Substitutions in a minibinder against bacterial UreE

Target, the urease accessory protein UreE: MKHATAVALSGTWPLAEQVDTITLIFDDRYRRRLRLLGDSGTDFLLDLPEPRVLREGDGLVLEEGGYVMVRAADEPLVEIRAADPALLVRLAWHLGNRHLPTQIDAGRLLIRDDHVIVDMLKGLGADVRHVSAPFNPEGGAYGQHNHDQRHPHRHGH

Starting design, a minibinder of 91 residues: GPPFLSDEELRELGSEYIERRLHEFAREAGEENDDEYIKLNVKLKRIAEKFIRYALYFQDSEALLRAIEKDEGEDKEIMLELYAEYVGRLQ

In silico complex, binder last:
């Protein structure tokens, strides 16, 4: 069985050496040690020293050579649009202010379904619909707490 | 209306709930289920943060409960457990 003990960041590893892909929803992309089956049948053990966020395009580094690419699976999401681009920017700010993981694309935002937040967004003038799409929210979704904990005494309370 | 918990008190409630659930999981499942432990932790953190957002948004226990009741499945079940702890601390 193959072993992956490191993660190479997206854009830093040779795509020509990709041997398989692993497709995971957002909540399954925080991993440490797990036996995985790649989409094309590569049977491997992911064995990282610490739990780590696996991002779209990252390469799991096989000790035997080659890389398994991480892909974000389609999952149920809420797509947010607004006719006025300035409104869309303010909506993103409101979502960030509420610590909701948010993907920011050109002309739209994506969040996971949350009926309280959806009602708030509609009240602010957003166009909202349910979609099935990959979820790659802005950074810090898993790891931001480590940095926040390191500064709680100096953070503006 | 009754008072409500502060941001700090809500985070403590969430952390205590998560710790208790993870301890219970580890005791029942054994230590070789490291990946399932991580998955449970991710799920509990997501749902606890959702609960905290609802609680801070409404600042009213009755409105909070109505919002939780509109949710479904495991999210609803876990938020109802958090709600029971929340109400207990308001007493």
């Amino acid at each position: 069985m193959k072993h992956a003990t490191a993660v190479a960041l997206s854009g830093t590893w040779p795509l020509a050496e990709q041997v398989d892909t692993i497709t995971l929803i957002f909540d399954d992309r925080y991993r440490r040690r797990l036996r995985l089956l790649g989409d094309s049948g590569t049977d491997f053990l992911l064995d990282l020293p610490e739990p780590r966020v696996l991002r779209e395009g990252d390469g799991l580094v096989l000790e035997e050579g080659g890389y398994v690419m991480v892909r974000a699976a389609d999952e149920p999401l809420v797509e947010i649009r607004a006719a006025d681009p300035a409104l869309l920017v303010r909506l993103a700010w409101h979502l960030g202010n509420r610590h909701l993981p948010t993907q920011i694309d050109a002309g739209r935002l994506l969040i996971r379904d949350d009926h309280v937040i959806v009602d708030m967004l509609k009240g602010l003038g957003a166009d909202v619909r349910h979609v099935s799409a990959p979820f790659n929210p802005e950074g810090g979704a898993y790891g931001q707490h480590n940095h926040d904990q390191r500064h709680p005494h100096r953070h503006g309370h | 209306g009754p008072p409500f918990l502060s941001d700090e008190e809500l985070r403590e409630l969430g952390s205590e709930y998560i710790e208790r659930r993870l301890h219970e999981f580890a005791r029942e499942a054994g230590e070789e289920n490291d990946d399932e432990y991580i998955k449970l932790n991710v799920k509990l953190k997501r749902i606890a943060e959702k609960f905290i957002r609802y609680a801070l948004y409404f600042q009213d226990s009755e409105a909070l409960l109505r919002a939780i009741e509109k949710d479904e499945g495991e999210d609803k079940e876990i938020m109802l457990e958090l709600y029971a702890e929340y109400v207990g601390r308001l007493q």

The site on UreE has two patches. One is rich in charged residues and includes target Asp27, Asp28, Tyr30, Arg31 and Arg32. The other centres on target Asp114, His115 and Val116, with Leu100 nearby. The binder's second helix spans both, residues 34 to 46 facing the first patch and residues 53 to 58 the second, while its third helix touches target His115. All structures and effects on binding described here come from computation, not from experiment. Each variant is made from the working design, the best sequence up to that point, and is compared with it. Substitutions always refer to the binder.

The first variant combines D35A and V42Y in the second helix, and predicted affinity decreases sharply. In the starting design, binder Asp35 forms a salt bridge with target Arg31 and rests against target Leu34, while binder Val42 lies against target Asp27. The variant has no reliably modelled position on the target. Alanine cannot keep the charge pair, and tyrosine may be too large for the space that valine fills, but the two effects cannot be separated here.

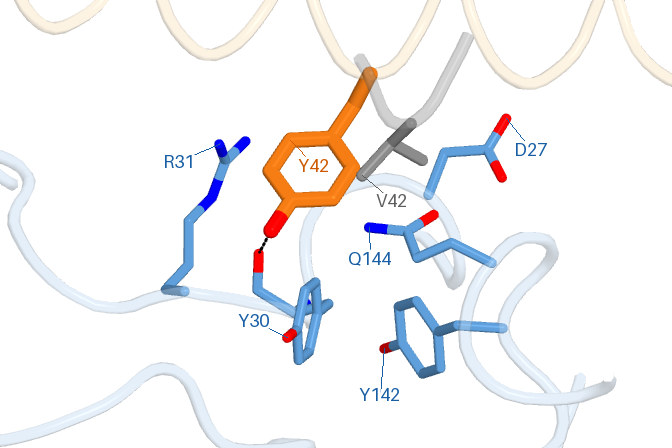
V42Y near target Asp27, Tyr30 and Arg31, with the old side chain in gray, the new one in orange and target residues in blue. These views use one predicted model apiece and draw its polar contacts as dashes; the discussion ignores those that don't recur across predictions.

I38N, also in the second helix, is far inferior by the score. Binder Ile38 sits against target Tyr30, a nonpolar contact amid many charges. With asparagine there, the binding arrangement becomes uncertain. A small polar amide is probably a poor replacement for a branched hydrocarbon beside an aromatic ring.

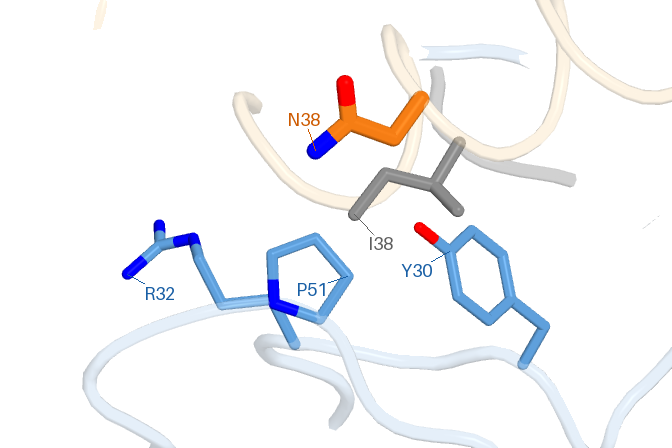
I38N with target Tyr30, Arg32 and Pro51.

With D35W, predicted affinity again falls a long way. Tryptophan replaces the carboxylate that pairs with target Arg31 by a large neutral ring, and the resulting complex is too uncertain to read contacts from. Both a small and a large neutral residue have now appeared here in inferior variants, which suggests that the charge matters, although the alanine came with a second substitution.

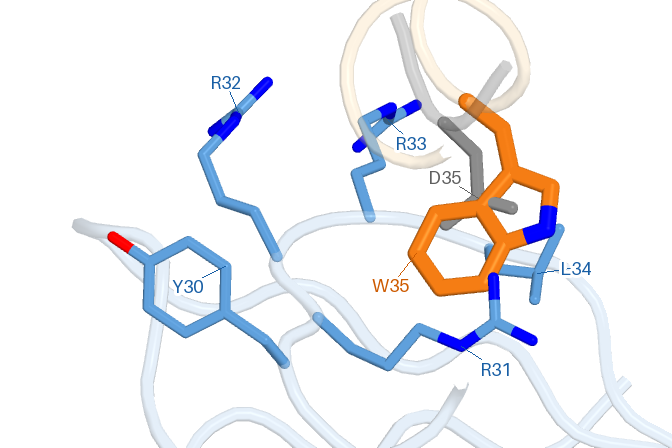
D35W overlaid on the starting design's pose, beside target residues Tyr30 to Leu34.

The pair K39R and L64T is superior by the score, and both substitutions enter the working design. Binder Arg39, in the second helix, lies against target Arg31 as the lysine did, so two positive charges remain close. Position 64, in the third helix, has no consistent contact with the target as either leucine or threonine. The differences appear elsewhere: binder Arg53 gains contact with target Ile117, binder Tyr57 reaches target Met120, and binder Asp71 hydrogen bonds to target His115, while binder Tyr54 loses its hydrogen bond to target Asp114. The local contacts do not explain the gain, and neither substitution can be credited alone.

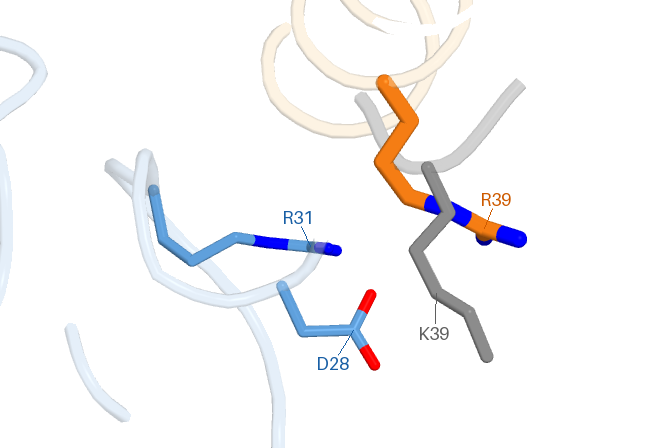
K39R beside target Asp28 and Arg31.

Combining I38R with A67S produces a large decrease in predicted affinity. In the working design, binder Ile38 touches target Tyr30, Pro51 and His151, and binder Ala67, in the third helix, makes a backbone hydrogen bond to target His115. No dependable complex emerges for the variant. Serine could in principle keep a backbone bond, whereas arginine brings a positive charge to a nonpolar contact near the target's own arginines. I38R is therefore the likelier cause, though it is not tested alone.

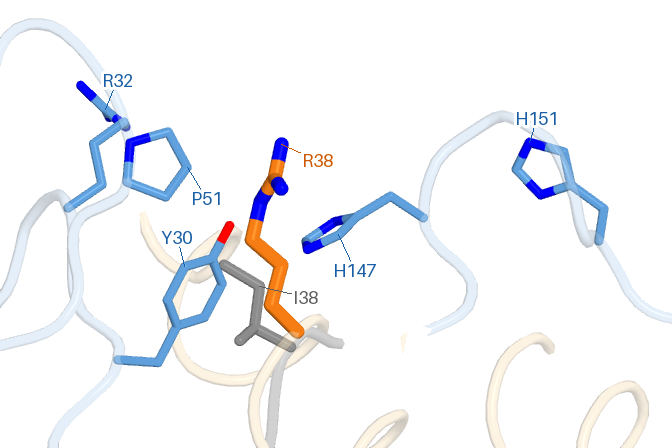
I38R among target Tyr30, Arg32, Pro51 and His151.

A variant carrying Y54W and Y57F scores as far inferior to the working design. Both positions face the second patch, where binder Tyr54 hydrogen bonds to target His115 and touches Val116, and binder Tyr57 covers target Val116 and Met120. The substitutions keep both side chains aromatic, but enlarge one and remove both hydroxyl groups. The binder can no longer be placed with confidence, so the contacts do not show which change is responsible.

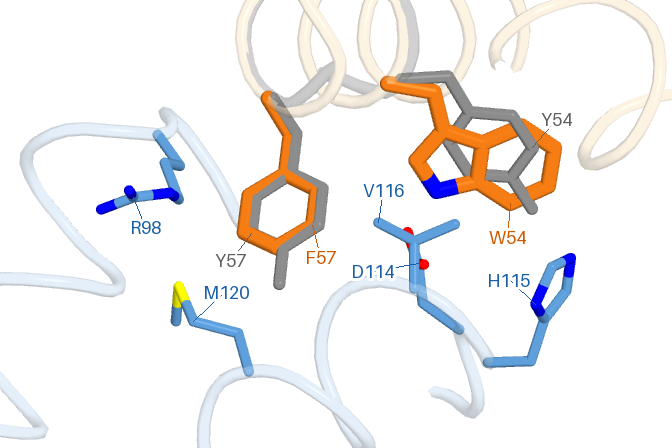
Y54W and Y57F overlaid on the working design's pose, with target Arg98, Asp114, His115, Val116 and Met120.

K45Y together with R53L lowers predicted affinity greatly. Binder Lys45 has no lasting contact with the target, but binder Arg53 forms a salt bridge with target Asp114 and lies along target Arg98, Leu100 and Ile117. Leucine offers a nonpolar surface without arginine's reach or charge. Loss of that salt bridge is a plausible cause, although the variant's placement is unreliable and the tyrosine at 45 may contribute.

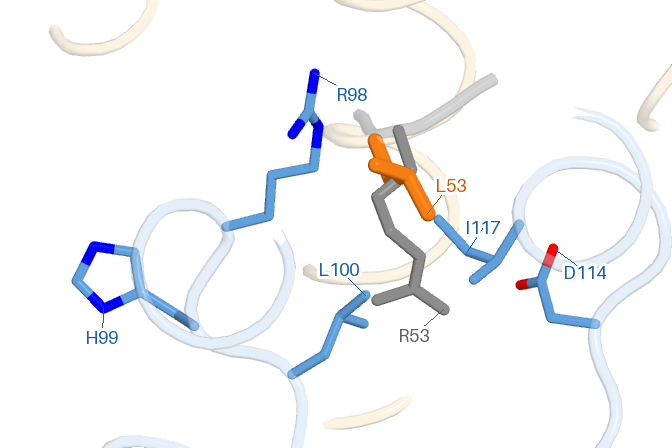
R53L with target Arg98, Leu100, Asp114 and Ile117.

On its own, V42K is far inferior by the score. Binder Val42 fits against target Asp27 and Tyr30. A lysine might seem a good partner for the aspartate, but no well-defined complex is predicted, and binder Arg46 already pairs with that residue in the starting design. Taken with the earlier variant containing V42Y, the result suggests that this position suits a compact nonpolar side chain.

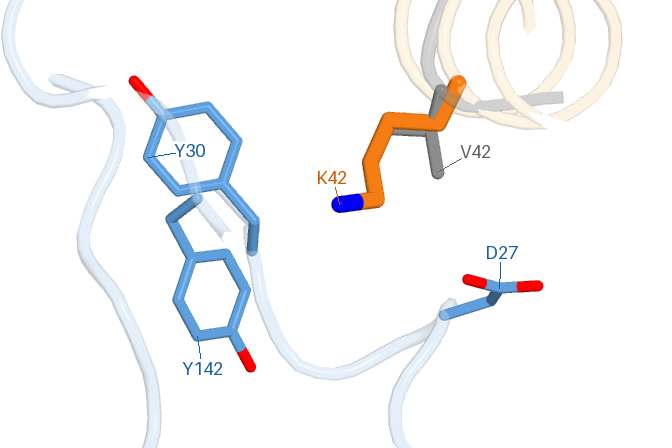
V42K near target Asp27, Tyr30 and Tyr142.

Predicted affinity increases with D34E, which is carried forward. Binder Asp34, in the second helix, forms a salt bridge with target Arg32. Glutamate keeps the bridge and also rests against the arginine, presumably because its extra methylene group gives it more reach. Two other contacts disappear, binder Asp35 with target Arg33 and binder Ile38 with target His151, without cancelling the gain.

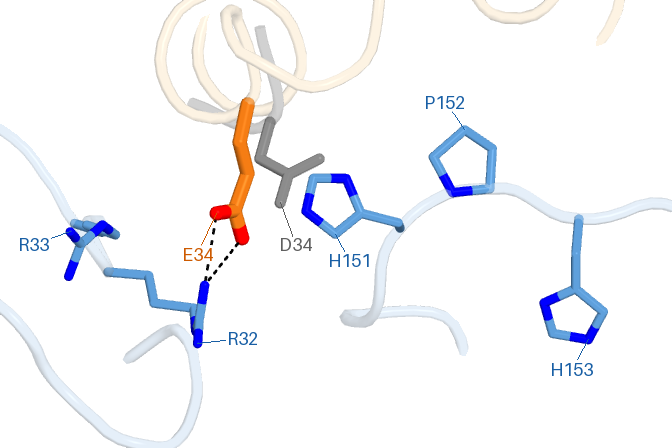
D34E with target Arg32, Arg33 and His151.

E49I, further along the second helix, brings a steep decrease in predicted affinity. Binder Glu49 only grazes target His99, and the variant yields no trustworthy complex, so the contacts do not account for so large an effect. The negative charge may be useful near this arginine-rich site, or the beta-branched isoleucine may suit the helix less well.

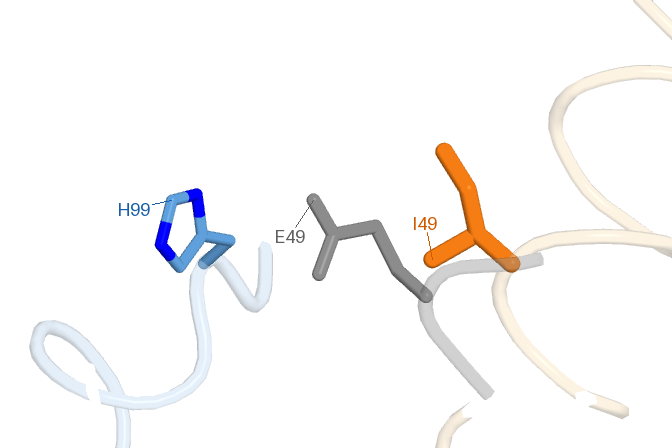
E49I next to target His99.

The F58R variant is far inferior by the score. Binder Phe58 lies against target Val116, alongside the binder's two tyrosines at 54 and 57. With arginine in its place, the position of the binder is poorly defined. The likely reason is that a flexible, charged side chain cannot replace a flat hydrophobic ring against valine.

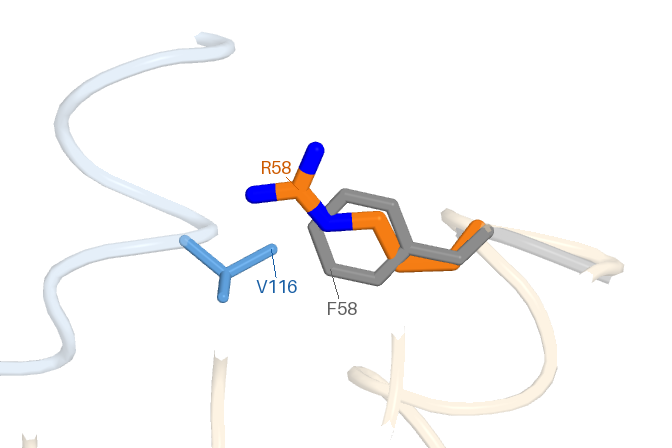
F58R overlaid on the working design's pose, beside target Val116.

When I38Q and K70R are made together, predicted affinity decreases greatly. Binder Gln38 gives up the isoleucine's contacts with target Tyr30 and Pro51 and only brushes target Arg31. The binder shifts, and the first patch loosens: binder Glu34 no longer rests on target Arg32, binder Asp35 loses its salt bridge to target Arg31, and binder Val42 leaves target Tyr30. In the third helix, binder Arg70 keeps the lysine's contact with target His115, adds a hydrogen bond to it and forms a salt bridge with target Asp119. The losses cluster around position 38, which points to the glutamine and agrees with the other polar replacements there.

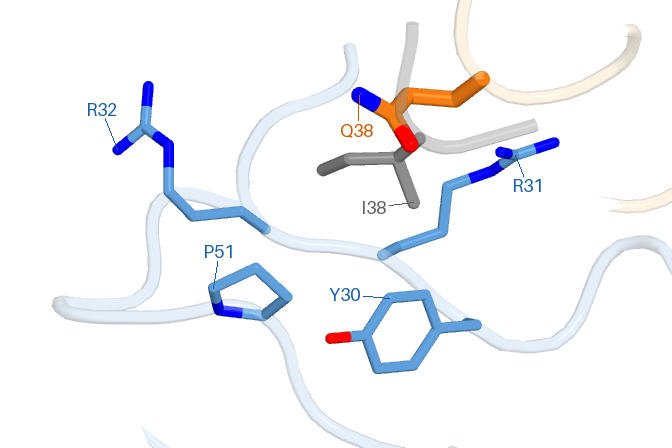
I38Q with target Tyr30, Arg31, Arg32 and Pro51.

Y54W, this time alone, is far superior by the score and joins the working design. Binder Tyr54 touched target His115 and Val116 and hydrogen bonded to the histidine. Tryptophan still touches both, extends onto target Asp114 and hydrogen bonds to that residue instead. The binder settles differently, bringing its Lys50 against target Asp114 and giving up the hydrogen bond from its Asp71 to target His115. The indole probably suits this patch because it combines a broad surface with a hydrogen bond donor. The earlier loss with Y54W and Y57F thus seems to arise from Y57F or from the combination, though that variant also lacked D34E.

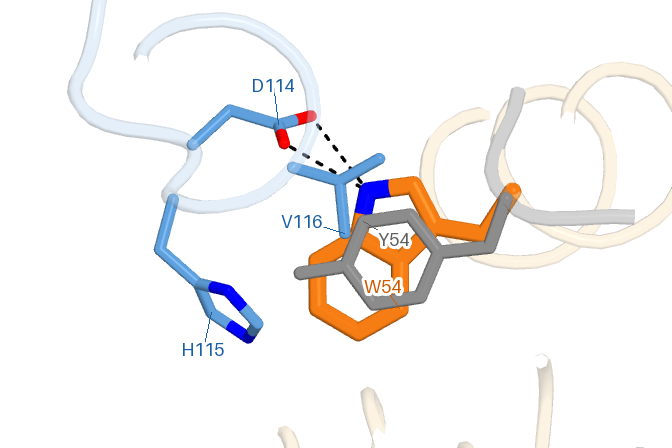
Y54W with target Asp114, His115 and Val116.

A large decrease in predicted affinity follows E34W. Binder Glu34 lay against target Arg32 and paired with its charge, whereas the tryptophan lies against target Arg33. The binder moves, its Asp35 loses the salt bridge to target Arg31, and its Ile38 parts from target Tyr30 and Pro51. One new ring contact apparently cannot make up for an acidic residue that helps hold this end of the helix in place.

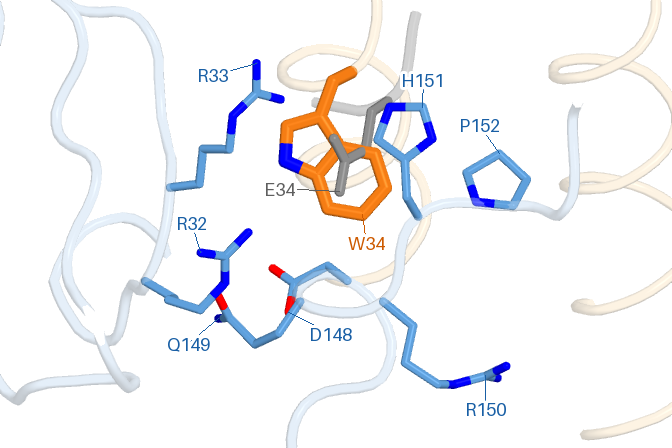
E34W near target Arg32, Arg33 and residues Asp148 to Pro152.

Y57L is inferior by the score, a plain loss but not a drastic one. Binder Tyr57 covers target Val116 and Met120, while leucine makes only glancing contact with target Arg98 and Val116. Hydrophobic character alone seems insufficient, and the position may need tyrosine's full length. That reading would also fit the variant containing Y57F.

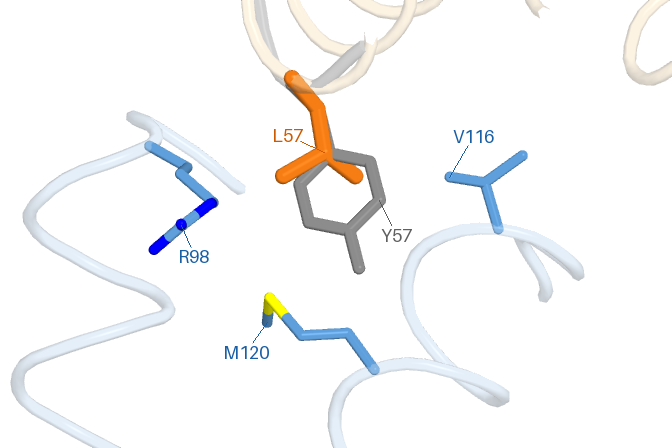
Y57L with target Arg98, Val116 and Met120.

With K70R alone, predicted affinity is essentially unchanged, and the working design keeps its lysine. Binder Arg70 touches target His115 as before and adds a salt bridge to target Asp119. A charge pair that is probably exposed to water may gain little over leaving both partners solvated. This result also supports I38Q as the source of the loss when the two were combined.

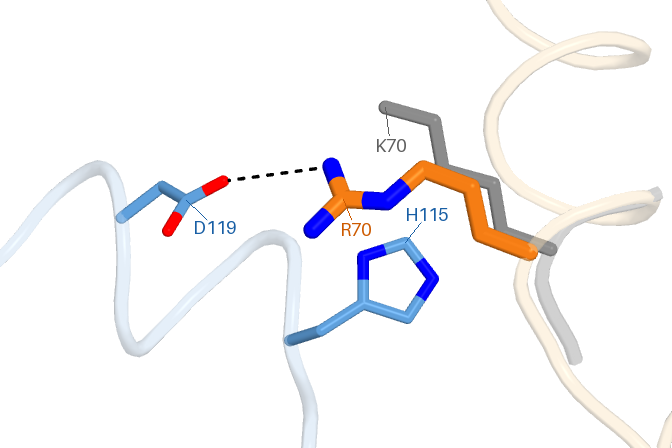
K70R with target His115 and Asp119.

The best design overall carries D34E, K39R, Y54W and L64T. It is far superior to the starting design by the score, and its interface is predicted with confidence.

Final design: GPPFLSDEELRELGSEYIERRLHEFAREAGEENEDEYIRLNVKLKRIAEKFIRWALYFQDSEATLRAIEKDEGEDKEIMLELYAEYVGRLQ

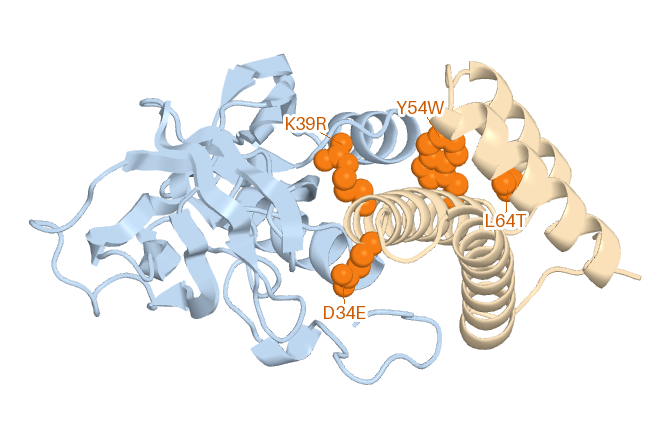
The whole final complex, with the target in pale blue, the binder in pale orange and side chains that differ from the start as orange spheres.

The predictions favor a binder that holds both patches with one helix. At the first, they favor acidic residues at binder positions 34 and 35 to pair with target Arg32 and Arg31, with glutamate preferred to aspartate at 34. Binder Ile38 supplies a branched nonpolar surface for target Tyr30 and Pro51, and the compact Val42 fits against target Asp27 and Tyr30. In the final model, binder Arg39 and Arg46 pair with target Asp28 and Asp27, though each also lies near a target arginine.

At the second patch, the predictions favor arginine at binder position 53 and tryptophan at 54, both engaging target Asp114, with tyrosine at 57 and phenylalanine at 58 around target Val116. The third helix meets target His115 through the backbone of binder residue 67 and through either lysine or arginine at 70. The changes to avoid are those that remove the binder's acidic side chains at 34, 35 or 49, put polar or charged residues at 38, lengthen the side chain at 42, or take away the rings at 57 and 58. Removing the charge at 53 is probably also unfavorable.